# Reshaping a minibinder against an SMP-30/gluconolactonase/LRE family protein

An aspartate stands out at this binding site, a negative charge on a strand with hydrophobic side chains close by. It belongs to the target, an SMP-30/gluconolactonase/LRE family protein from Flavobacteriaceae, possibly represented here by a single domain.

Target sequence: MDNEGKASIFVDKADFPKPVLYLNDVSLDGKGNGIFIADMGATEYMRDANNNLWPLDSEEAKKIPALGRIYHVDLEGHITIQQDTSPLMLNPNGVGVDKDGNIMVAAFFKGNFLVTKDGVLTTLKGQFRGADAVEQDSKGNYYVSSWVSGKVWKIDPITEASTLLIEGLSSAADFYLEEDKDRLLSPI

Starting minibinder, 67 residues: MDKYFVVFKDGKKIRITEEEYEKLVKEVREAAKEGKEDELPPMLLILFNPDGSFIILPGGKDFPNNQ

Predicted structure:
């Protein structure tokens, strides 16, 4: 695979320090040392037989095992646990890095938005159920989006107040990807 | 299911289709063979395989922390 004129880095599931369950998202680490990868963990426990998410106050929701993790992969392919399992981060779906080098996480099932500081998870105010992407603008505001709900929230980094910016779209990510895909497909 | 991403130097990431991934991989490999890597944007092409393995293919010459 990588003998086609450019070397690639291949990482086998056996190279992970814990069993891989569901790799979902990726971010640069913001320090030039590698990438973060989000493992959503026990995704099969989130939904009933009809593929609906369990209600947050249900007994089934209370039993979901916290098996989600954030891994760091360095430039040589070495994998370490950046953020181990936590009940606050049940199903890490989206991952990113803010301007201060903190890790931003959207935890899908409960809708927690977390920012780590010195390795400590901090849940910001709000419940962004179904969240799958996290970003920060140049002024420090956080944005959390959800493909499944068609919503984008803006979150003040100081007050943690959230404002719903977009709703009713089939996907905010689709709009963004179409624009960037056109630029990606163009030669430099 | 396979998942495909491109991640740019500024940290922007885009989930892409298999077709888009294969096209970009071809462009990166052709540029490397022709000594034209500096004509590509600095980016990482990433593939998550269903079995839990993954692949990183660097594109471009001046990716932020890897010459």
């Amino acid at each position: 695979m990588d003998n086609e004129g450019k070397a690639s880095i291949f990482v086998d599931k056996a190279d992970f320090p814990k069993p891989v369950l569901y790799l979902n998202d990726v971010s640069l680490d913001g320090k030039g040392n590698g990438i973060f990868i989000a493992d959503m963990g026990a995704t099969e426990y989130m939904r009933d037989a009809n593929n609906n998410l369990w209600p947050l106050d249900s007994e089934e929701a209370k039993k979901i095992p916290a098996l989600g993790r954030i891994y760091h992969v360095d430039l040589e392919g070495h994998i370490t646990i950046q953020q181990d399992t936590s009940p606050l981060m049940l199903n890490p779906n989206g991952v990113g890095v803010d301007k201060d080098g903190n890790i931003m996480v959207a935890a899908f099932f409960k809708g927690n938005f977390l920012v780590t500081k010195d390795g400590v998870l901090t849940t910001l105010k709000g419940q962004f159920r179904g969240a799958d992407a996290v970003e920060q603008d140049s002024k420090g505001n956080y944005y959390v989006s959800s493909w499944v709900s068609g919503k984008v929230w803006k979150i003040d980094p100081i007050t943690e107040a959230s404002t719903l910016l977009i709703e009713g779209l089939s996907s905010a990510a689709d709009f963004y990807l179409e624009e960037d895909k056109d630029r990606l497909l163009s030669p430099i | 299911m396979d998942k495909y991403f491109v991640v740019f130097k500024d940290g922007k990431k885009i989930r892409i289709t298999e077709e888009e991934y294969e096209k970009l991989v071809k462009e990166v490999r052709e540029a490397a063979k022709e000594g034209k890597e500096d004509e590509l944007p600095p980016m990482l092409l990433i593939l998550f395989n269903p079995d839990g393995s993954f692949i990183i293919l660097p594109g471009g010459k001046d990716f932020p922390n890897n010459q």

All structures and changes in binding described here were predicted, and none was measured. Each step made one or more replacements in the reference, the best design up to that point, and was compared with it.

In the starting model, that aspartate, Asp25, formed a salt bridge with the binder's Lys13. The binder's fourth strand paired with the target's backbone at Ile9 and Val11, and its helix lay beside the target's Lys6 loop.

## The paired strand and the Lys6 loop

Step 1, I56Y, ranked lower than the starting design. On the binder's fourth strand, Ile56 had hydrogen-bonded to the backbone of target Ile9 while resting its side chain against Ile35. Tyrosine kept the backbone bond but leaned on Ile9 instead, suggesting that a compact aliphatic group fitted the space by Ile35 better than a ring.

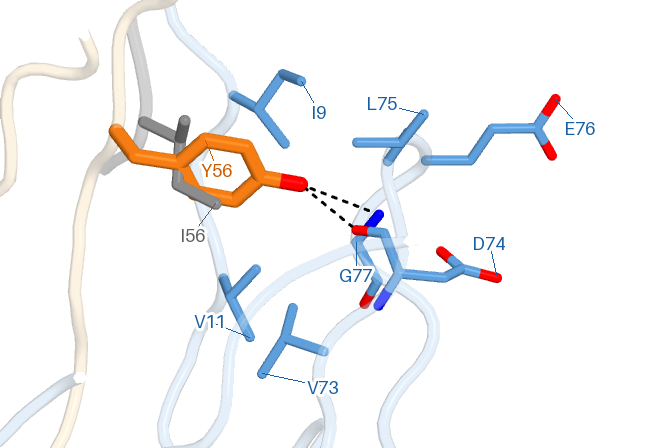
I56Y near target Ile9, Val11 and Val73, with the old side chain in gray, the new one in orange and target residues in blue. Here and below, any dashes link polar atoms that lie close in one sampled model; the text goes by what most predictions agree on, which may be fewer bonds.

With E37I in step 2, predicted affinity decreased. The binder's loop residue Glu37 had made a salt bridge with target Lys6, which isoleucine only grazed. Binder Ala32 also lost touch with that lysine, and a new salt bridge from binder Asp10 to target Arg183 apparently did not compensate.

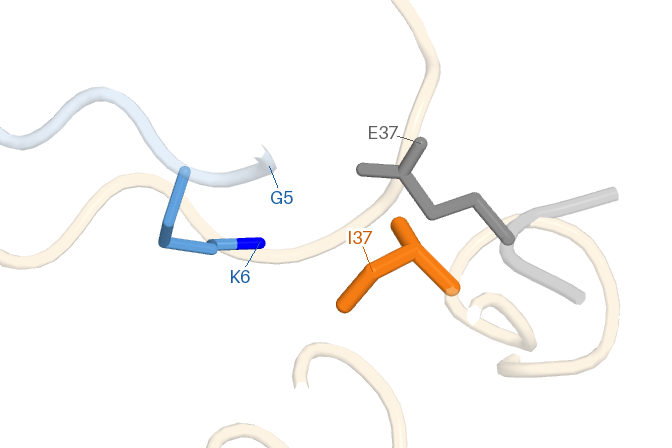
E37I beside target Gly5 and Lys6.

## Around Asp25 and Val26

Step 3 introduced F5L, which was computed to be strongly unfavorable. Phe5, on the binder's first strand, had rested against target Val26, and with leucine the complex could not be placed reliably. The broad ring may have supported the binder's sheet as well as the contact, though there was no dependable structure to show this.

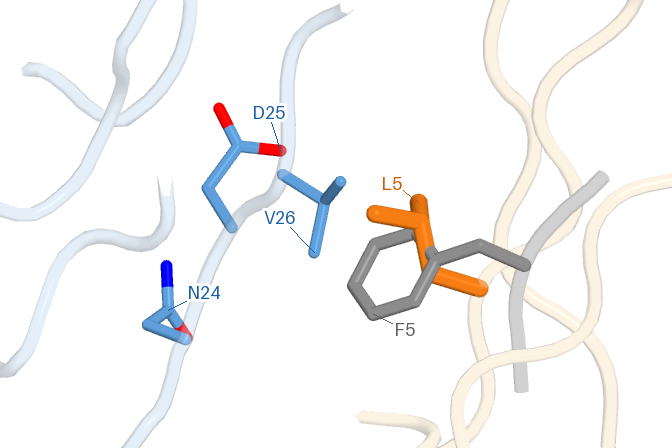
F5L near target Asn24, Asp25 and Val26.

The pair E37I/F48Y, in step 4, ranked far lower. Again no trustworthy binding arrangement emerged. Phe48, on the binder's third strand, had nestled among target Leu23, Asn24, Asp25 and Ile37. Because E37I alone had done less damage, the tyrosine probably added to the loss, perhaps by forcing a hydroxyl into a snug space.

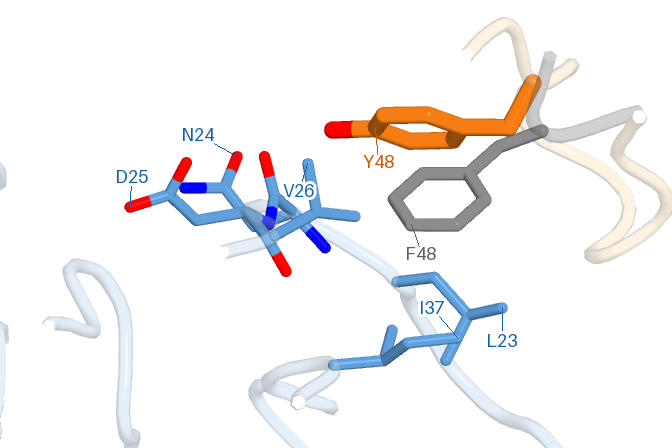
F48Y among target Leu23, Asn24, Asp25, Val26 and Ile37.

## The margins near Leu28 and Leu184

E20L left predicted affinity essentially unchanged in step 5. Neither glutamate nor leucine at this position in the binder's helix made lasting contact with the target, so the added hydrophobic surface had no evident partner. The replacement was not kept.

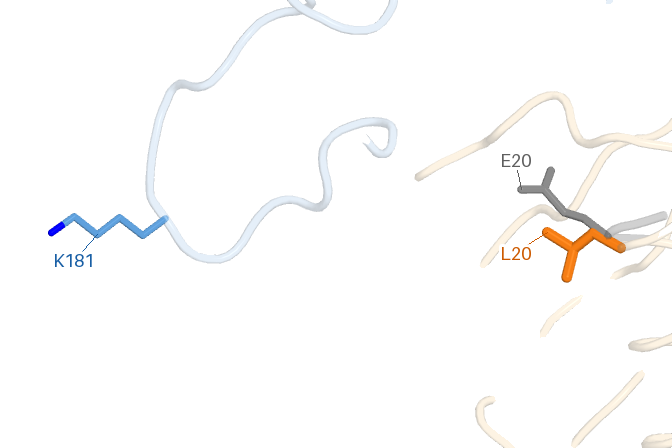
E20L with target Lys181.

In step 6, L44V was computed to be unfavorable. Leu44, on the binder's third strand, had brushed target Leu28 and Ile35, and the shorter valine no longer reached them consistently. Binder Gly60 gained a backbone hydrogen bond to target Lys6, but the lost reach, or looser packing within the binder, seems to have mattered more.

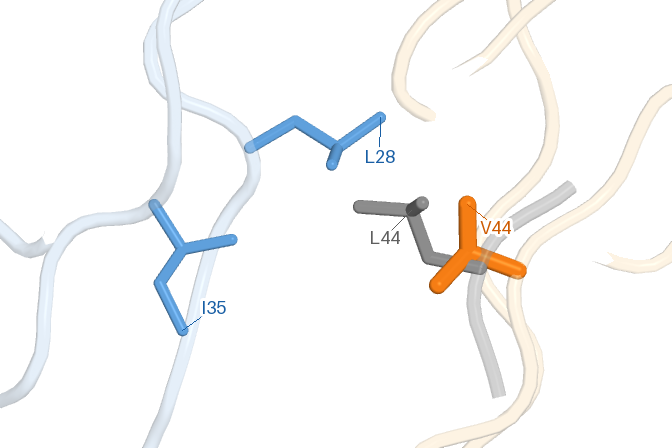
L44V near target Leu28 and Ile35.

Step 7 tested F8Y, and predicted affinity increased. Phe8, on the binder's first strand, had lain against target Leu184, whereas tyrosine made only glancing contact with Leu28. Elsewhere, binder Phe54 gained contact with target Ile79, and the bond from Gly60 to Lys6 appeared again.

That bond had also accompanied the loss in step 6, so it was not a sufficient explanation. The binder may have settled differently, but the tyrosine's own contacts did not account for the gain. The F8Y design became the reference.

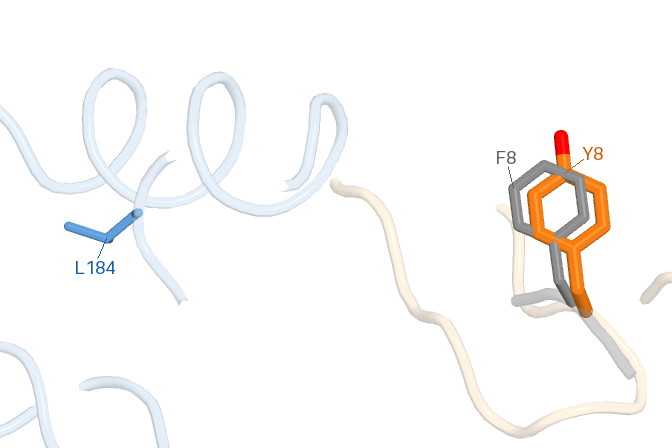
F8Y with target Leu184.

## Across the binder's sheet

K9R/I55V ranked far below this reference in step 8. In a binder loop, arginine skimmed target Leu28 just as Lys9 had. On the fourth strand, Ile55 had sat against target Phe10, while the smaller valine only brushed Ser8, Ile9 and Phe10. Binder Lys3 also lost its hydrogen bond to the backbone of target Leu23. Poorer coverage of Phe10 was a plausible cause, although neither replacement was tested alone.

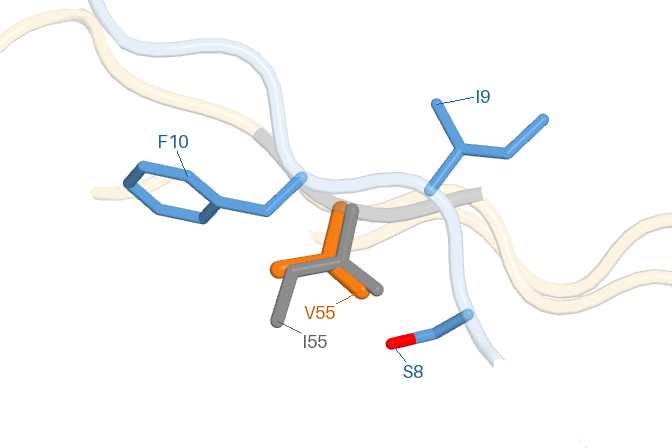
I55V beside target Ser8, Ile9 and Phe10.

Predicted affinity decreased sharply with F5Y/I14E in step 9. Binder Tyr5 hydrogen-bonded to the backbone of target Asn24, giving up the contact that phenylalanine had made with Val26. Binder Phe48 gained Val26 but lost Asn24 and Asp25. Position 14, on the second strand, had no persistent target contact in either the reference or the variant.

Together with F5L, this suggested that position 5 suited a ring without a polar tip. However, the new charge at position 14 could have contributed to the loss.

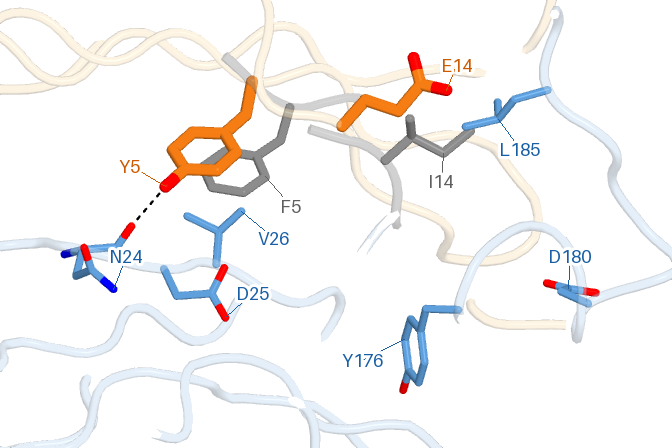
F5Y/I14E with target Asn24, Asp25, Val26, Tyr176, Asp180 and Leu185.

## The helix facing Lys6

Step 10, V28Y, was computed to be highly unfavorable. Val28, in the binder's helix, had sat against target Lys6, but tyrosine scarcely met it. Binder Glu37 lost its salt bridge to that lysine, and Leu57 lost its contact too. The bulky ring probably disturbed the group of side chains around Lys6.

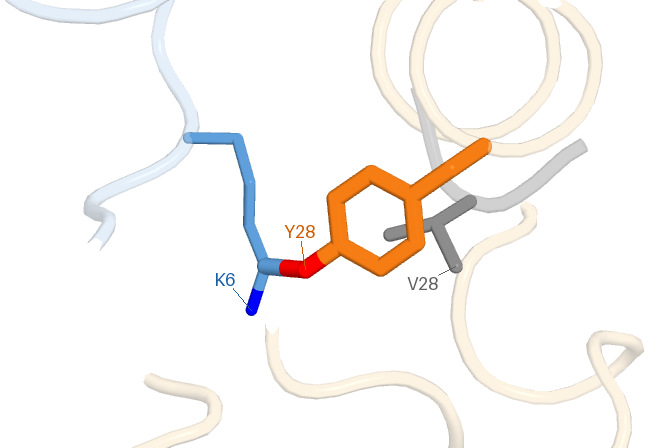
V28Y beside target Lys6.

V28N/E37D followed in step 11 and ranked lower. Binder Asp37 preserved the salt bridge with target Lys6, while Asn28 touched the lysine only lightly. Both replacements of Val28 had thus loosened this contact, consistent with a small nonpolar group suiting the lysine's hydrocarbon stem. The shorter acid at position 37 may also have carried a cost.

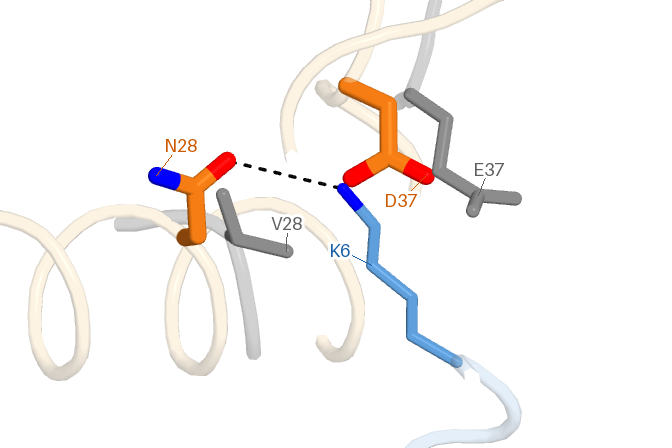
V28N/E37D around target Lys6.

In step 12, A32G/P58G brought a large decrease in predicted affinity. Binder Ala32 had contacted target Lys6 from the helix, whereas glycine merely grazed Asn3. Position 58 stayed in faint contact with target Lys6 and Ala7, but neighboring Leu57 and Gly60 lost their interactions with Lys6. Glycine makes a backbone more flexible, so either replacement could have loosened this region.

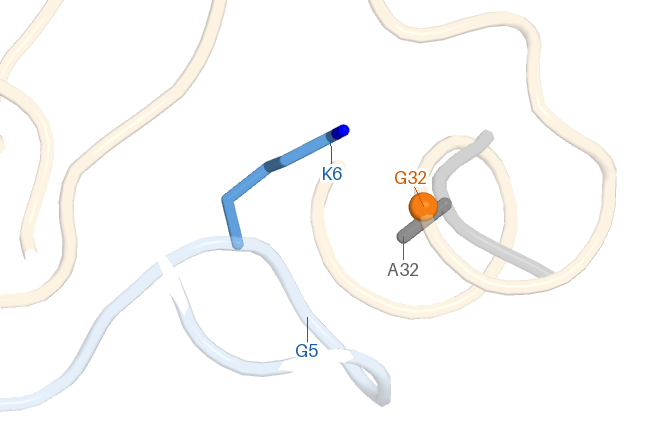
A32G near target Gly5 and Lys6.

## Phe10 and Asp25

The design carrying L47R/N49F ranked higher in step 13. Both positions lay on the binder's third strand, and neither had made lasting target contact. Arg47 still made none, but Phe49 now lay against target Phe10. Binder Ile55 also gained contact with target Ser8, while Leu57 lost Lys6.

Covering one aromatic ring with another was the likeliest source of the gain, although an indirect effect of arginine could not be excluded. Both replacements joined F8Y in the new reference.

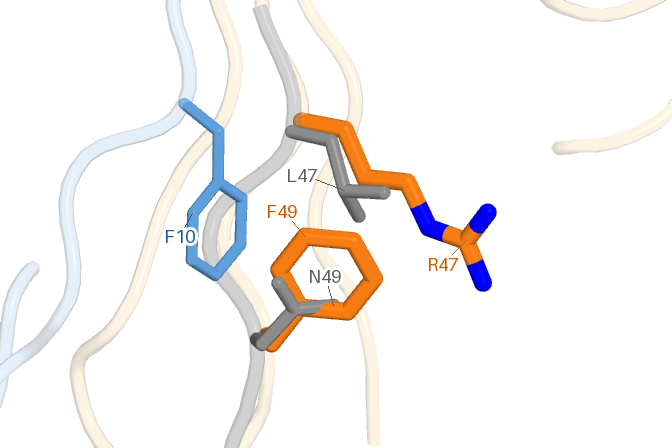
L47R/N49F with target Phe10.

For K13D, in step 14, predicted affinity decreased steeply. Lys13, on the binder's second strand, had lain along target Asp25 and Val26, forming the salt bridge with Asp25 and hydrogen bonds to the backbones of Val26 and Val95. Aspartate kept none of these interactions. The binder shifted on the target, and its Phe48 lost contact with Asn24 and Asp25. A short, negative side chain was presumably ill suited to a site offering a carboxylate and backbone carbonyls.

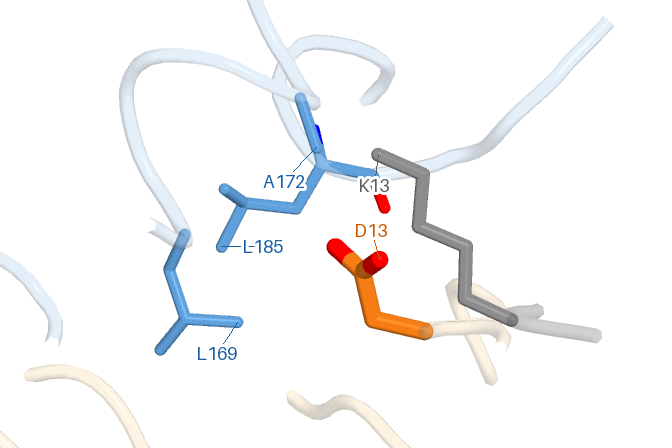
K13D, with the old binder laid onto the new pose and target Leu169, Ala172 and Leu185 drawn.

## The rim and the binder's tail

K33D/N65V, in step 15, ranked about level with the reference and was not carried forward. Binder Lys33, in the helix, had no consistent target contact by this stage, and aspartate only brushed target Asn3. Position 65, in the tail, had no steady partner with either residue. This charge reversal lay at the periphery, which probably explained why it was tolerated.

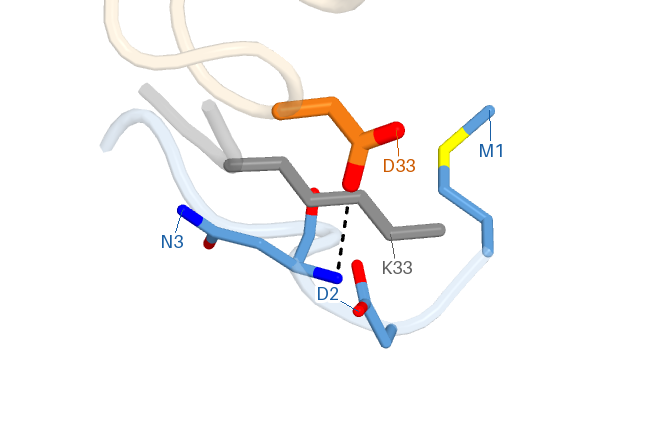
K33D near target Met1, Asp2 and Asn3.

Step 16 combined S53N/F63E and was computed to be very unfavorable. On the binder's fourth strand, Ser53 had contacted target Phe10 and Asp12. Asparagine kept Phe10 and hydrogen-bonded to the backbone of the target's Lys13. In the tail, Phe63 had rested on target Leu28 and made a backbone hydrogen bond to Lys6, and glutamate lost both.

Binder Phe49 also came away from Phe10, and Phe48 from Asn24. New hydrogen bonds elsewhere apparently could not repay the lost packing, though the blame could not be divided between the replacements.

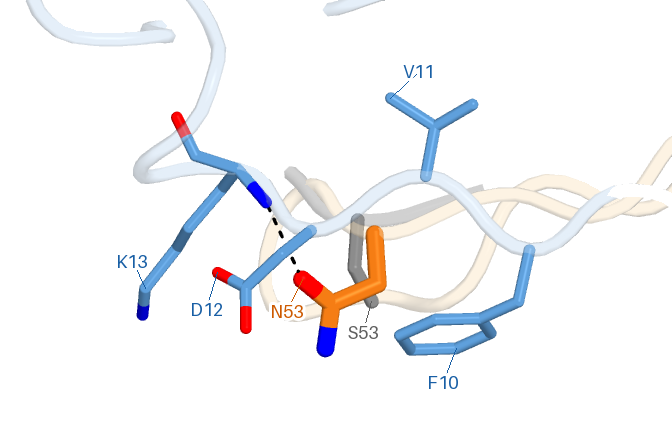
S53N beside target Phe10, Val11, Asp12 and Lys13.

## The resulting complex

The best design overall was the reference from step 13, carrying F8Y/L47R/N49F. It ranked far higher than the starting design, and its interface was predicted with confidence.

Final sequence: MDKYFVVYKDGKKIRITEEEYEKLVKEVREAAKEGKEDELPPMLLIRFFPDGSFIILPGGKDFPNNQ

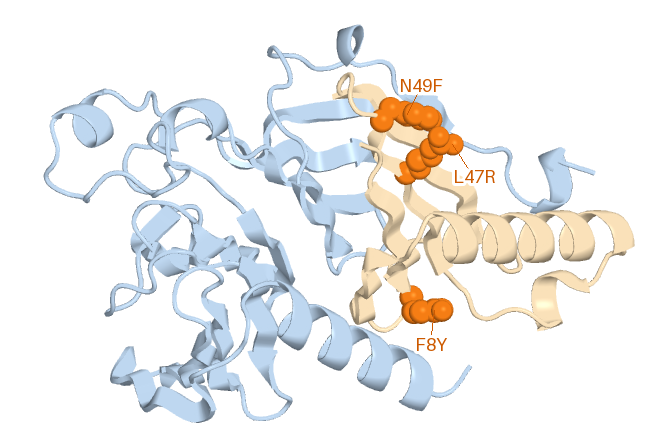
The whole final complex, with the target in pale blue, the binder in pale orange and the side chains that differ from the start as orange spheres.

## What the predictions favored at this site

The predictions favored a long, positive side chain at binder position 13, reaching target Asp25 and the backbones of Val26 and Val95. Around it, they favored phenylalanine at position 5 against Val26 and at position 48 against the stretch from Leu23 to Val26 and Ile37.

Along the paired strand, the preferred design kept backbone bonds to target Ile9 and Val11, with binder Ile56 against Ile35 and the untested Phe54 in a hydrophobic patch. Target Phe10 was best covered by binder Phe49, Ser53 and Ile55, and target Leu28 by Val7 and Phe63, though this evidence came from combined replacements or from contacts alone. Tyrosine was preferred at position 8 and leucine at 44, despite their slight contacts.

Near target Lys6, the predictions favored small nonpolar residues at binder positions 28 and 32 and an acid at 37, although these contacts were not prominent in the final model. The changes to avoid were an acid at 13, bulky rings at 28 or 56 and leucine at 5. On less direct evidence, so were hydroxyls on the rings at 5 and 48, glycines near Lys6, and trading hydrophobic packing for polar side chains.